Mutations at the interface between a minibinder and a MarR-type protein

The target is an HTH marR-type domain-containing protein from Spartinivicinus, modelled with this sequence: MSDLKTDSLTSALQVFRDIDPSLTIDQLIVLLTLGKEGPLRSADIKQKLNLSHHNFADVIEPLFNGHTIRKQSNASFIESGTYADDHRQRVVYVNDDGMKVLKTALSHLS

The starting design is a 92-residue minibinder: GYSKEEILKIIREILTNPLSEEELEKLVEKYRKKGFKIKLMESEDGNFYIVIKLDPDDDDKIIIIPVDLDIKYTKEEIEKIVESVEDILENN

A model of the two together, with the target as the first chain:
């Protein structure tokens, strides 16, 4: 039973690696957090990960723009928007491509 | 971009009548068929939200409407949200 959980986690992580081998653990945690909770403000994500302003920018920016140079020009995983009832508050959320990746990876765990 | 009046109508319709997930999906699909960039999303925790692109040519003009399927919004709550979106549309 524990070996099956290890194989499942390994398979889930390989989904992420196959899509973008440069993804970091912090970036995976951001993607998982957003998929679990829905849209969040950048400040809330930064607080949840306990990151400095500079480290957070390094974590979040590649999720918008992809990591690989020529094959991933349109392969972003998150997008930003504004809450309708508070247009001063910008949030980030997982886009369709990111949701597909998350669902594929998580399917190995259940 | 899209007509301001039509965007505000969509928002009122979403907030006035979201009684079930199926009904909301049908409403969102109705407007997708009319050419609007609108989606119903659900987080793993079961939080629903609507994503609307306000301008088909500007990827930075996206609004997020959190939707609680168990709550019926008052007219005052709906109009407050509509006014906020109207401000977004007018200040661009």
């Amino acid at each position: 039973m524990s070996d099956l959980k290890t194989d499942s986690l390994t398979s889930a992580l390989q989904v992420f690696r196959d899509i973008d081998p440069s993804l970091t653990i912090d970036q995976l945690i951001v993607l998982l957090t957003l998929g679990k909770e829905g849209p969040l403000r950048s400040a809330d994500i930064k607080q949840k990960l306990n990151l400095s302003h500079h480290n957070f920018a390094d974590v979040i920016e590649p999720l918008f723009n992809g990591h690989t140079i020529r094959k991933q020009s349109n392969a972003s995983f998150i997008e930003s928007g504004t809450y309708a009832d508070d247009h001063r508050q910008r949030v980030v959320y997982v886009n369709d491509d990111g949701m597909k990746v998350l669902k594929t990876a998580l399917s190995h765990l259940s | 971009g899209y007509s301001k009046e039509e965007i505000l109508k969509i928002i009122r319709e979403i907030l006035t009548n979201p009684l079930s997930e199926e009904e909301l999906e049908k409403l969102v699909e109705k407007y997708r068929k009319k050419g609007f960039k609108i989606k119903l999303m659900e987080s793993e925790d079961g939080n629903f939200y609507i994503v609307i692109k306000l301008d088909p040519d500007d990827d930075d003009k996206i609004i997020i409407i959190p939707v609680d399927l168990d709550i019926k919004y008052t007219k005052e709550e709906i109009e407050k949200i509509v006014e906020s979106v109207e401000d977004i549309l007018e200040n661009n």

The site has three neighbouring parts. At a helix end and the loop after it, target Gly35 to Pro39 meet binder residues 43 to 49. In the middle, binder Ile62 and Ile64, on the fourth strand, form backbone hydrogen bonds with target Thr82 and Ala84, while nonpolar side chains gather around target Tyr83 and Tyr93. Beyond this, the binder's third helix rests on the target loop from Ala84 to His87.

All structures and outcomes here are computer predictions, not measurements. Each trial mutates the running best, initially the starting design, and is compared with it.

Trial 1. D45E with D60Q leaves predicted affinity essentially unchanged. In the binder loop, Glu45 does what aspartate did, keeping a backbone hydrogen bond, packing and a salt bridge with target Lys36. The longer acid appears to offer nothing new. Binder position 60, in another loop, only grazes target Arg90 with either side chain.

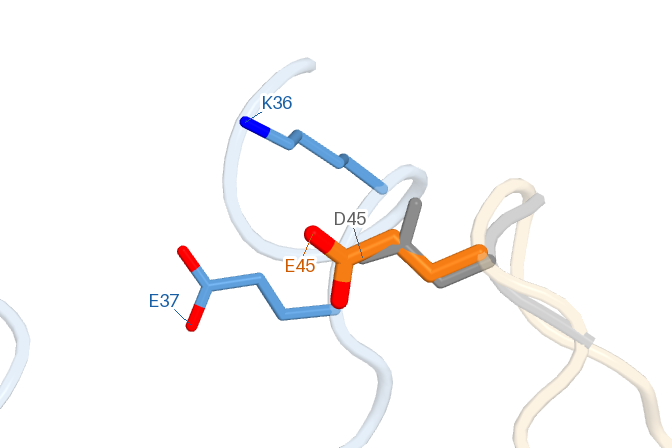
D45E beside target Lys36 and Glu37, with the old side chain in gray, the new one in orange and target residues in blue. Each close-up shows one of several predicted models, with close polar atoms joined by dashes; some don't hold up in repeat predictions, and the text doesn't count them.

Trial 2. E44H and Y49F together perform on a par with the starting design in silico. Binder His44 still lies against target Lys36 and bonds to the Gly35 backbone, but loses the backbone bond to Lys36. On the third strand, binder Phe49 touches target Pro39 and Tyr93, where tyrosine touched Gly38 and Pro39. The tyrosine hydroxyl seems dispensable.

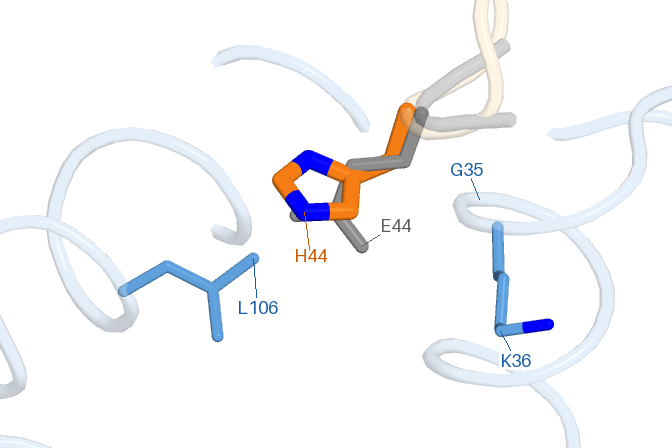
E44H with target Gly35, Lys36 and Leu106.

Trial 3. With D45G and Y49W, predicted binding is about the same. Binder Gly45 keeps the backbone bond to target Lys36 but gives up the salt bridge. Binder Trp49 covers target Gly38 and Pro39 and reaches Tyr93, which binder Ile62 no longer touches. Either the salt bridge contributes little or the larger ring makes up for it.

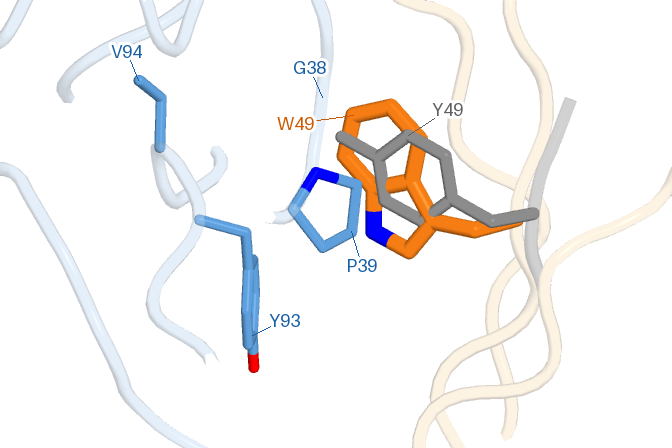
Y49W with target Gly38, Pro39, Tyr93 and Val94.

Trial 4. E44L with D45K increases predicted affinity. Where binder Glu44 leaned only on target Lys36, Leu44 also meets Gly35, Met99, Lys103 and Leu106, whose hydrocarbon surfaces plausibly suit leucine better than a carboxylate. Binder Lys45 keeps the backbone bond to target Lys36 and moves the salt bridge to Glu37. These gains apparently outweigh lost contacts, including binder Asn47's hydrogen bond to the target Glu37 backbone. Neither mutation can be credited alone, and both enter the running best.

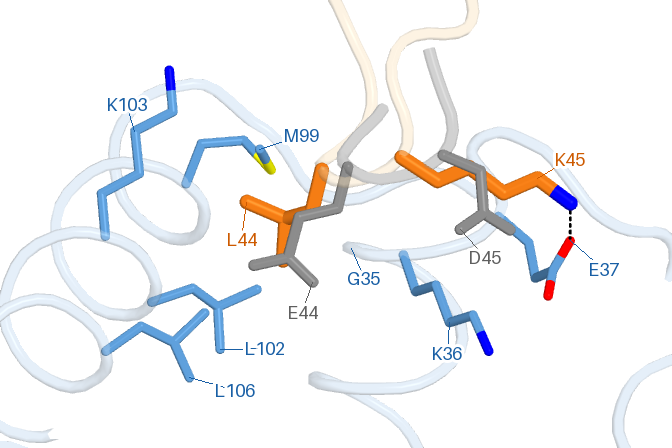
E44L and D45K among target Gly35, Lys36, Glu37, Met99, Lys103 and Leu106.

Trial 5. E42R and I62Y make no appreciable difference in silico. Binder position 42 stays at the fringe of target Met99. Binder Tyr62 loses isoleucine's contact with target Gly81 but preserves the backbone bond to Thr82, suggesting that this strand position serves mainly through its main chain.

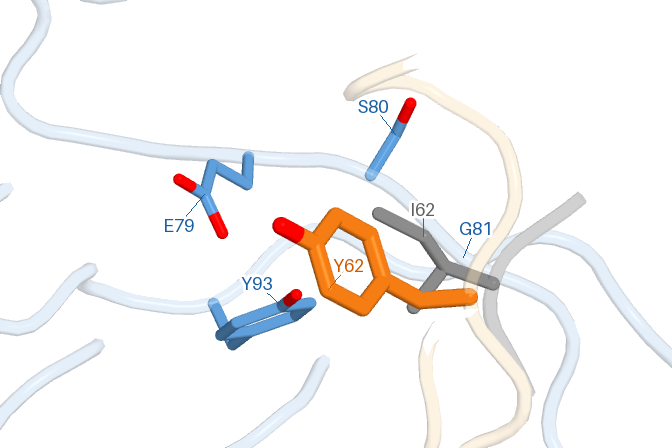
I62Y near target Glu79, Ser80, Gly81 and Tyr93.

Trial 6. After S84E and I88F, predicted affinity holds steady. On the binder's third helix, Glu84 remains against target Asp85 but lacks serine's hydrogen bond to the Ala84 backbone. Binder Phe88 gives up isoleucine's packing with target His87 and merely brushes Thr82. Neither lost contact appears essential.

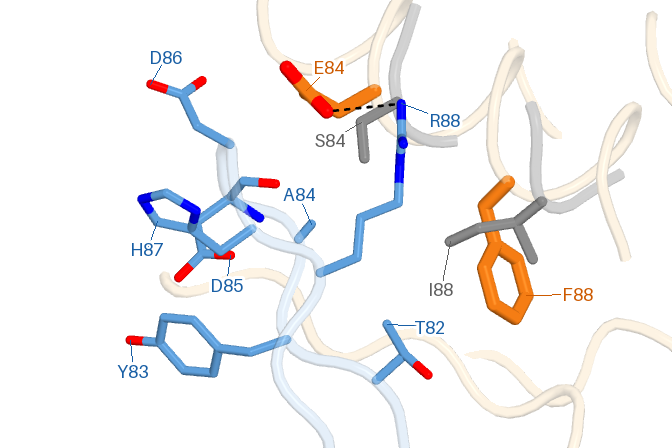
S84E and I88F along target residues Thr82 to Arg88.

Trial 7. Y49G with V51E underperforms the running best in silico. Binder Tyr49 now lies against target Pro39 and Tyr93, and glycine there has no lasting contact. Binder Glu51 keeps valine's contact with target Tyr93 and adds a hydrogen bond to it, but brings a negative charge close to target Glu79. Lost ring packing, charge repulsion or both could be responsible, and binder Ile64 also sheds some of its packing.

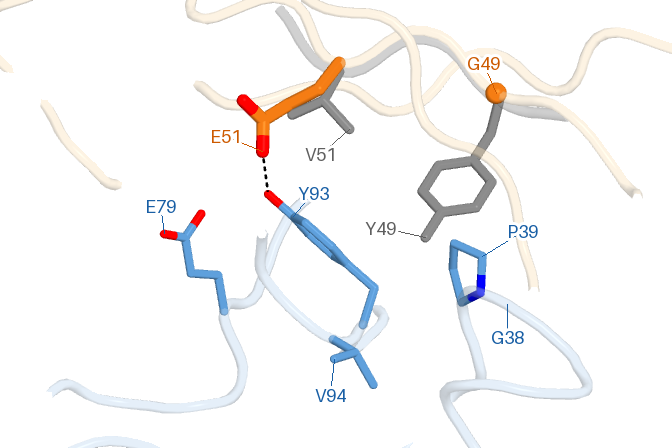
V51E and Y49G with target Gly38, Pro39, Glu79 and Tyr93.

Trial 8. For Y49T and D60F, predicted binding is weaker. Binder Thr49 reaches target Pro39 but not Tyr93, and binder Val51 loses that tyrosine as well. Binder Phe60, like the aspartate it replaces, hardly meets target Arg90. The likelier cause is therefore position 49, where a short, branched side chain cannot span the surface that a ring covers.

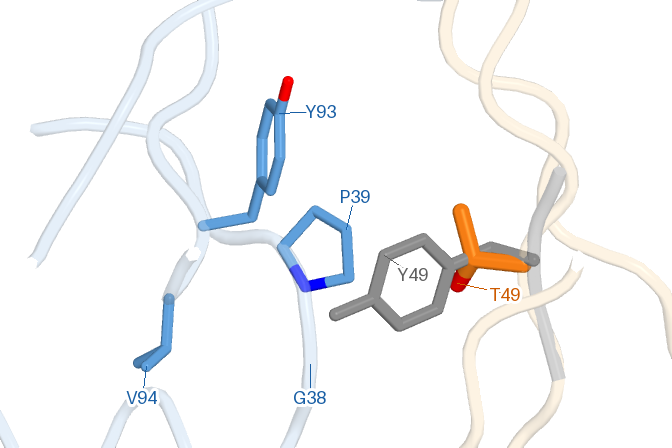
Y49T beside target Gly38, Pro39, Tyr93 and Val94.

Trial 9. P66Y with S84M decreases predicted affinity. Binder Tyr66 retains proline's packing with target Tyr83 and adds a hydrogen bond. Binder Met84 exchanges serine's hydrogen bond for wider contact with target Ala84, Asp85, Asp86 and Arg88. Meanwhile binder Ile64, Ile81 and Val85 each lose some packing, so the bulkier residues may disturb how strand and helix sit together. The lost serine bond is an unlikely explanation by itself, since Glu84 also lacks it.

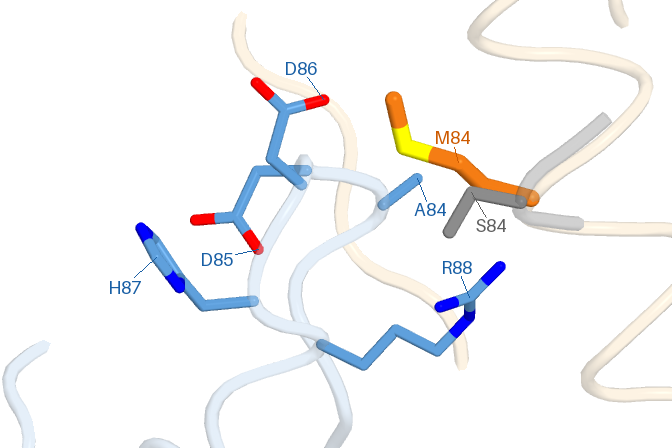
S84M against the target loop from Ala84 to Arg88.

Trial 10. V51P with I81V outperforms the running best in silico. Binder Pro51, on the third strand, meets target Tyr93 as valine did, and binder Val81, on the third helix, meets target Ala84 and Asp85 as isoleucine did. The new contacts arise elsewhere: binder Met41, Tyr49 and Ile63 reach target Asn95, Gly38 and Ala84, respectively. A subtle reseating of the binder is possible, but the mutated residues' own contacts do not explain the gain. Both mutations are carried forward.

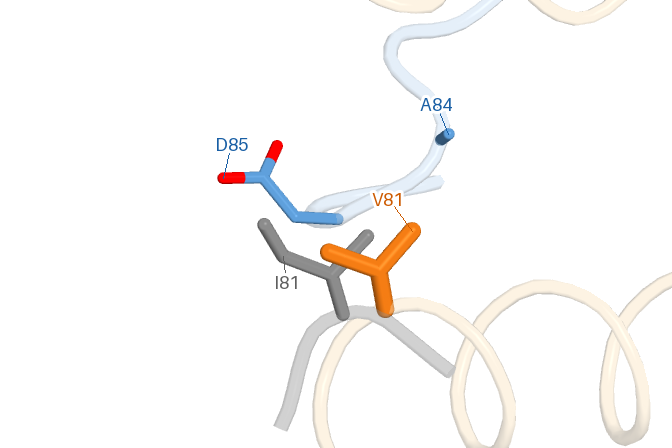
I81V with target Ala84 and Asp85.

Trial 11. V81I and I88E leave predicted binding much as it was. The restored binder Ile81 touches the same target residues, Ala84 and Asp85. Binder Glu88 only skims target His87, and binder Asp87 loses the hydrogen bond it makes to that histidine in the running best. Contact with this histidine again appears optional, and valine at binder position 81 shows no clear advantage.

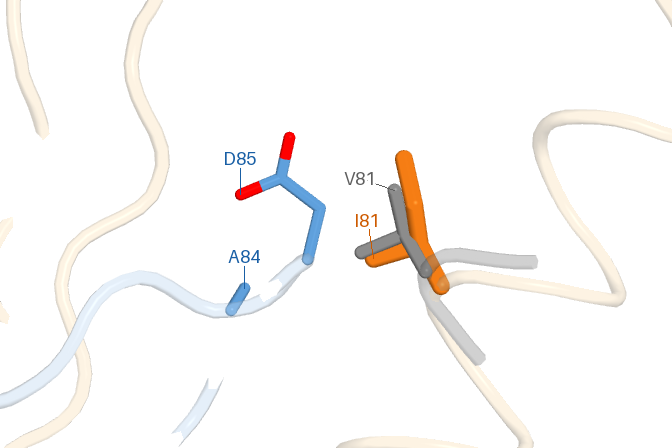
V81I with target Ala84 and Asp85.

Trial 12. E42L with L44M roughly matches the running best in silico. Binder Leu42 remains marginal to target Met99. Binder Met44 keeps the backbone bond to target Gly35 and occupies nearly the same patch as leucine, touching Leu102 in place of Lys103. The patch seems to accept nonpolar side chains of more than one shape.

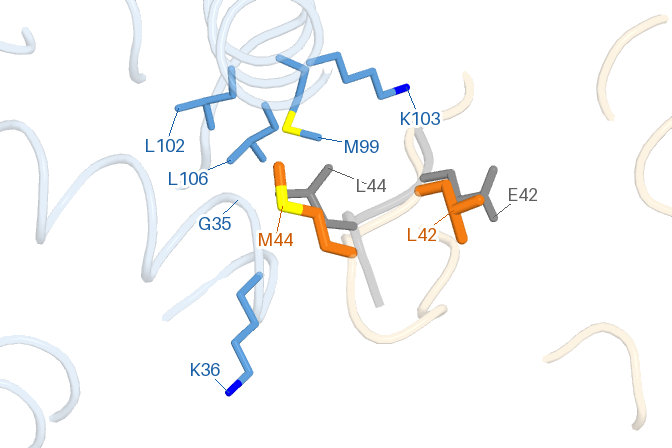
L44M and E42L with target Gly35, Lys36, Met99, Leu102, Lys103 and Leu106.

Trial 13. With V81A and S84I, predicted affinity scarcely moves. Binder Ala81 no longer holds contact with the target, while Ile84 trades serine's hydrogen bond for packing across target Ala84, Asp85 and Arg88. Salt bridges form from binder Lys80 to target Asp86 and from binder Asp87 to target Arg88. The helix apparently has alternative, comparable ways to meet this loop.

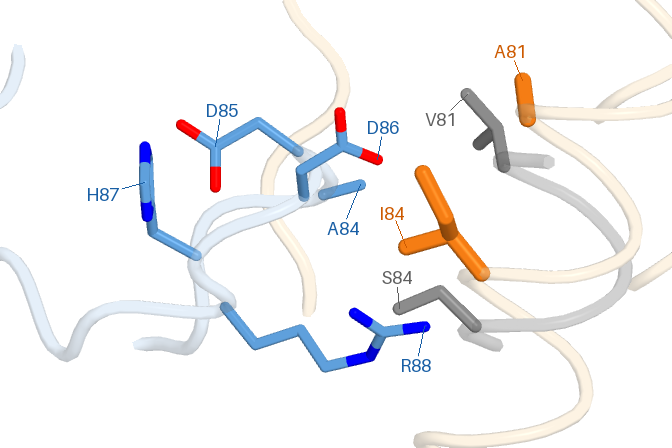
S84I and V81A beside target residues Ala84 to Arg88.

Trial 14. S43A with Y49R sharply decreases predicted affinity. In the running best, binder Ser43 hydrogen-bonds to the target Lys36 backbone, and binder Tyr49 covers target Gly38, Pro39 and Tyr93. The mutant cannot be placed reliably on the target, so its contacts are unknown. Chemistry suggests two possible causes: alanine has no hydroxyl to donate that bond, and arginine brings a flexible, charged chain to a largely nonpolar surface.

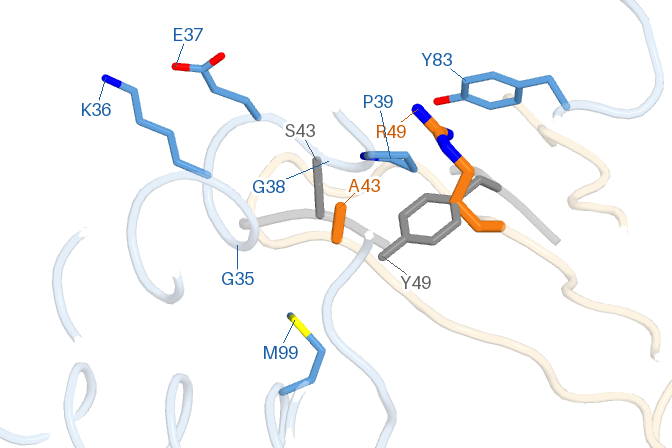
Y49R and S43A with target Gly35 to Pro39, Tyr83 and Met99.

Trial 15. P51V and I63V produce no real change in predicted binding. Binder Val51 still meets target Tyr93, and binder Val63 still meets target Ala84, as might be expected of exchanges among compact nonpolar residues. Each mutation from trial 10 has now been reversed, alongside another change, without clear cost, so that gain cannot be assigned to either one.

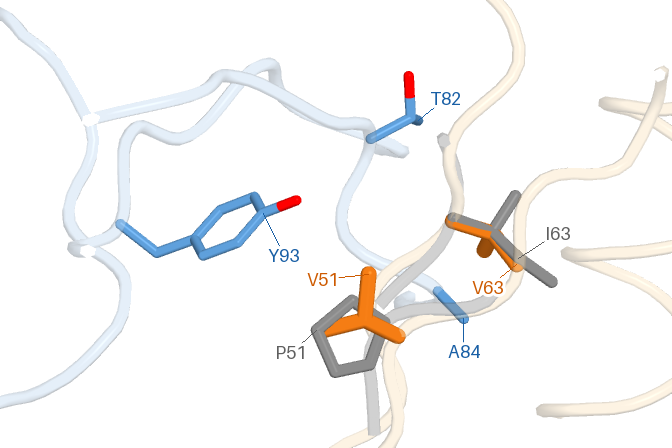
I63V and P51V with target Thr82, Ala84 and Tyr93.

Trial 16. The pair S43D and D87N underperforms in silico. Binder Asp43 loses serine's bond to the target Lys36 backbone, and nearby binder Lys45 loses its own backbone bond to that residue. Binder Asn87 lets go of target His87, but that bond has vanished before without penalty. This points toward position 43, where a carboxylate cannot replace a hydroxyl as a hydrogen-bond donor.

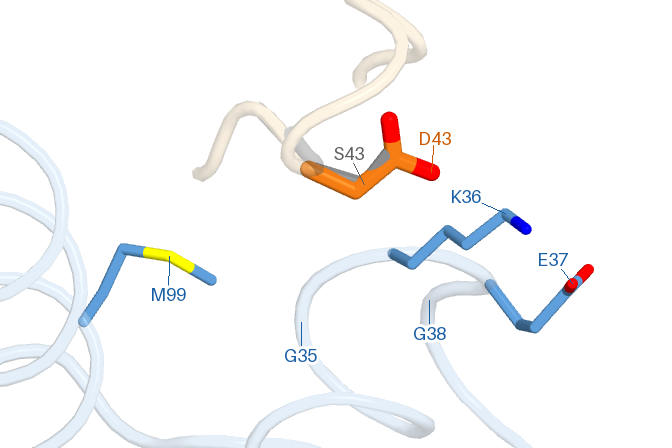
S43D near target Gly35 to Gly38 and Met99.

Trial 17. With M41G and S43G, predicted binding is far weaker. Binder Gly41 loses methionine's packing against target Asn95 and Asp96, and binder Gly43 loses serine's bond to the target Lys36 backbone. Both lie on the binder's second strand, which glycines may also make more flexible. The trial does not separate these effects.

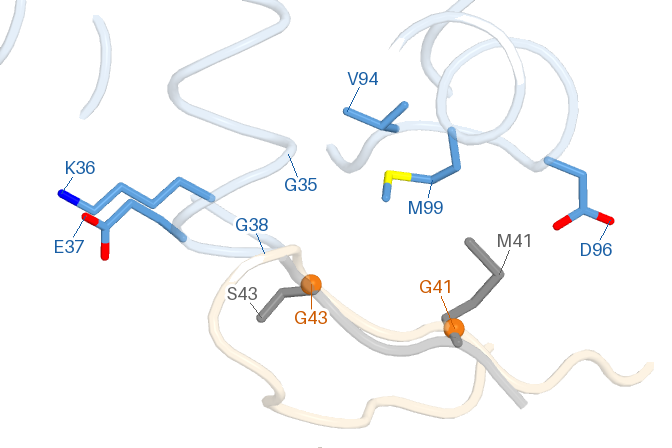
S43G and M41G with target Gly35 to Gly38, Val94, Asp96 and Met99.

Trial 18. K39H with V81M is about level with the running best in silico. On the first strand, binder His39 settles against target Asp96, which lysine only grazes in the running best. Binder Met81 keeps the contacts with target Ala84 and Asp85. Packing is both gained and lost elsewhere, and the longer side chain at position 81 brings no evident benefit.

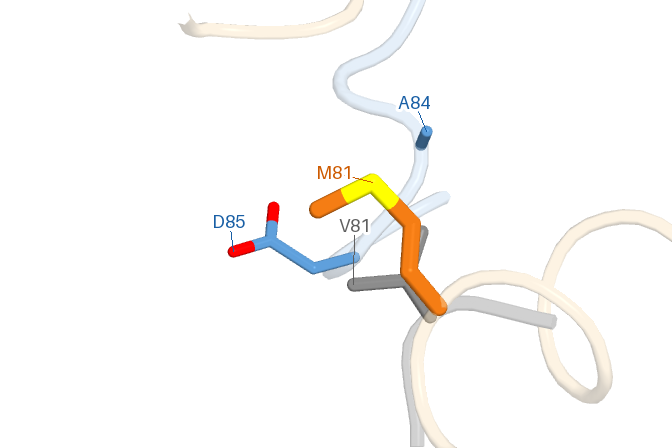
V81M with target Ala84 and Asp85.

The best design overall comes from trial 10 and carries E44L, D45K, V51P and I81V. Its predicted binding is far stronger than that of the starting design, and its interface is modelled with confidence.

Its sequence is: GYSKEEILKIIREILTNPLSEEELEKLVEKYRKKGFKIKLMESLKGNFYIPIKLDPDDDDKIIIIPVDLDIKYTKEEIEKVVESVEDILENN

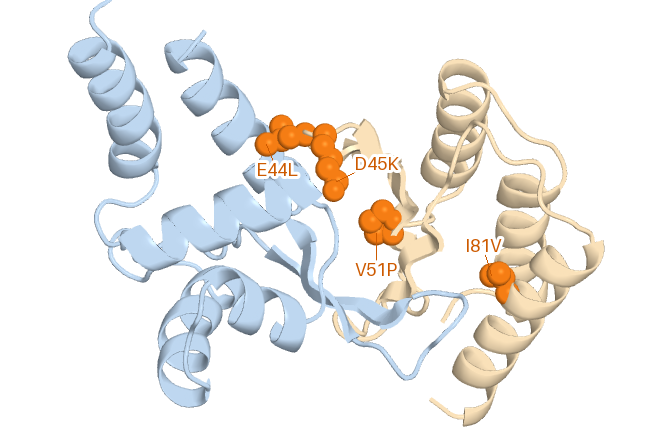
The whole final complex, with the target in pale blue, the binder in pale orange and side chains that differ from the start as orange spheres.

Against this target, the predictions favor a binder that fits closely around target Gly35 to Pro39 and the adjoining nonpolar surfaces. Because mutations come in pairs, preferences at single positions remain inferences. Binder position 43 favors serine, whose hydroxyl bonds to the target Lys36 backbone. Leucine or methionine at binder position 44 reaches target Met99 and Leu106, and lysine at binder position 45 pairs with target Glu37. Binder position 49 favors an aromatic ring over target Pro39 and Tyr93, whether tyrosine, phenylalanine or tryptophan, with proline or valine beside it at position 51.

The favored design also keeps binder Met41 against target Asn95 and Asp96, the backbone pairing of binder positions 62 and 64 with target Thr82 and Ala84, and binder Ile64 and Pro66 against target Tyr83. The binder's third helix is more permissive, accepting varied side chains at positions 81 and 88, and glutamate or isoleucine at 84.

In the binder, the predictions disfavor replacing Ser43, removing the ring at position 49, stripping the second strand to glycines at 41 and 43, placing an acid at position 51 near target Glu79, and enlarging positions 66 and 84 together.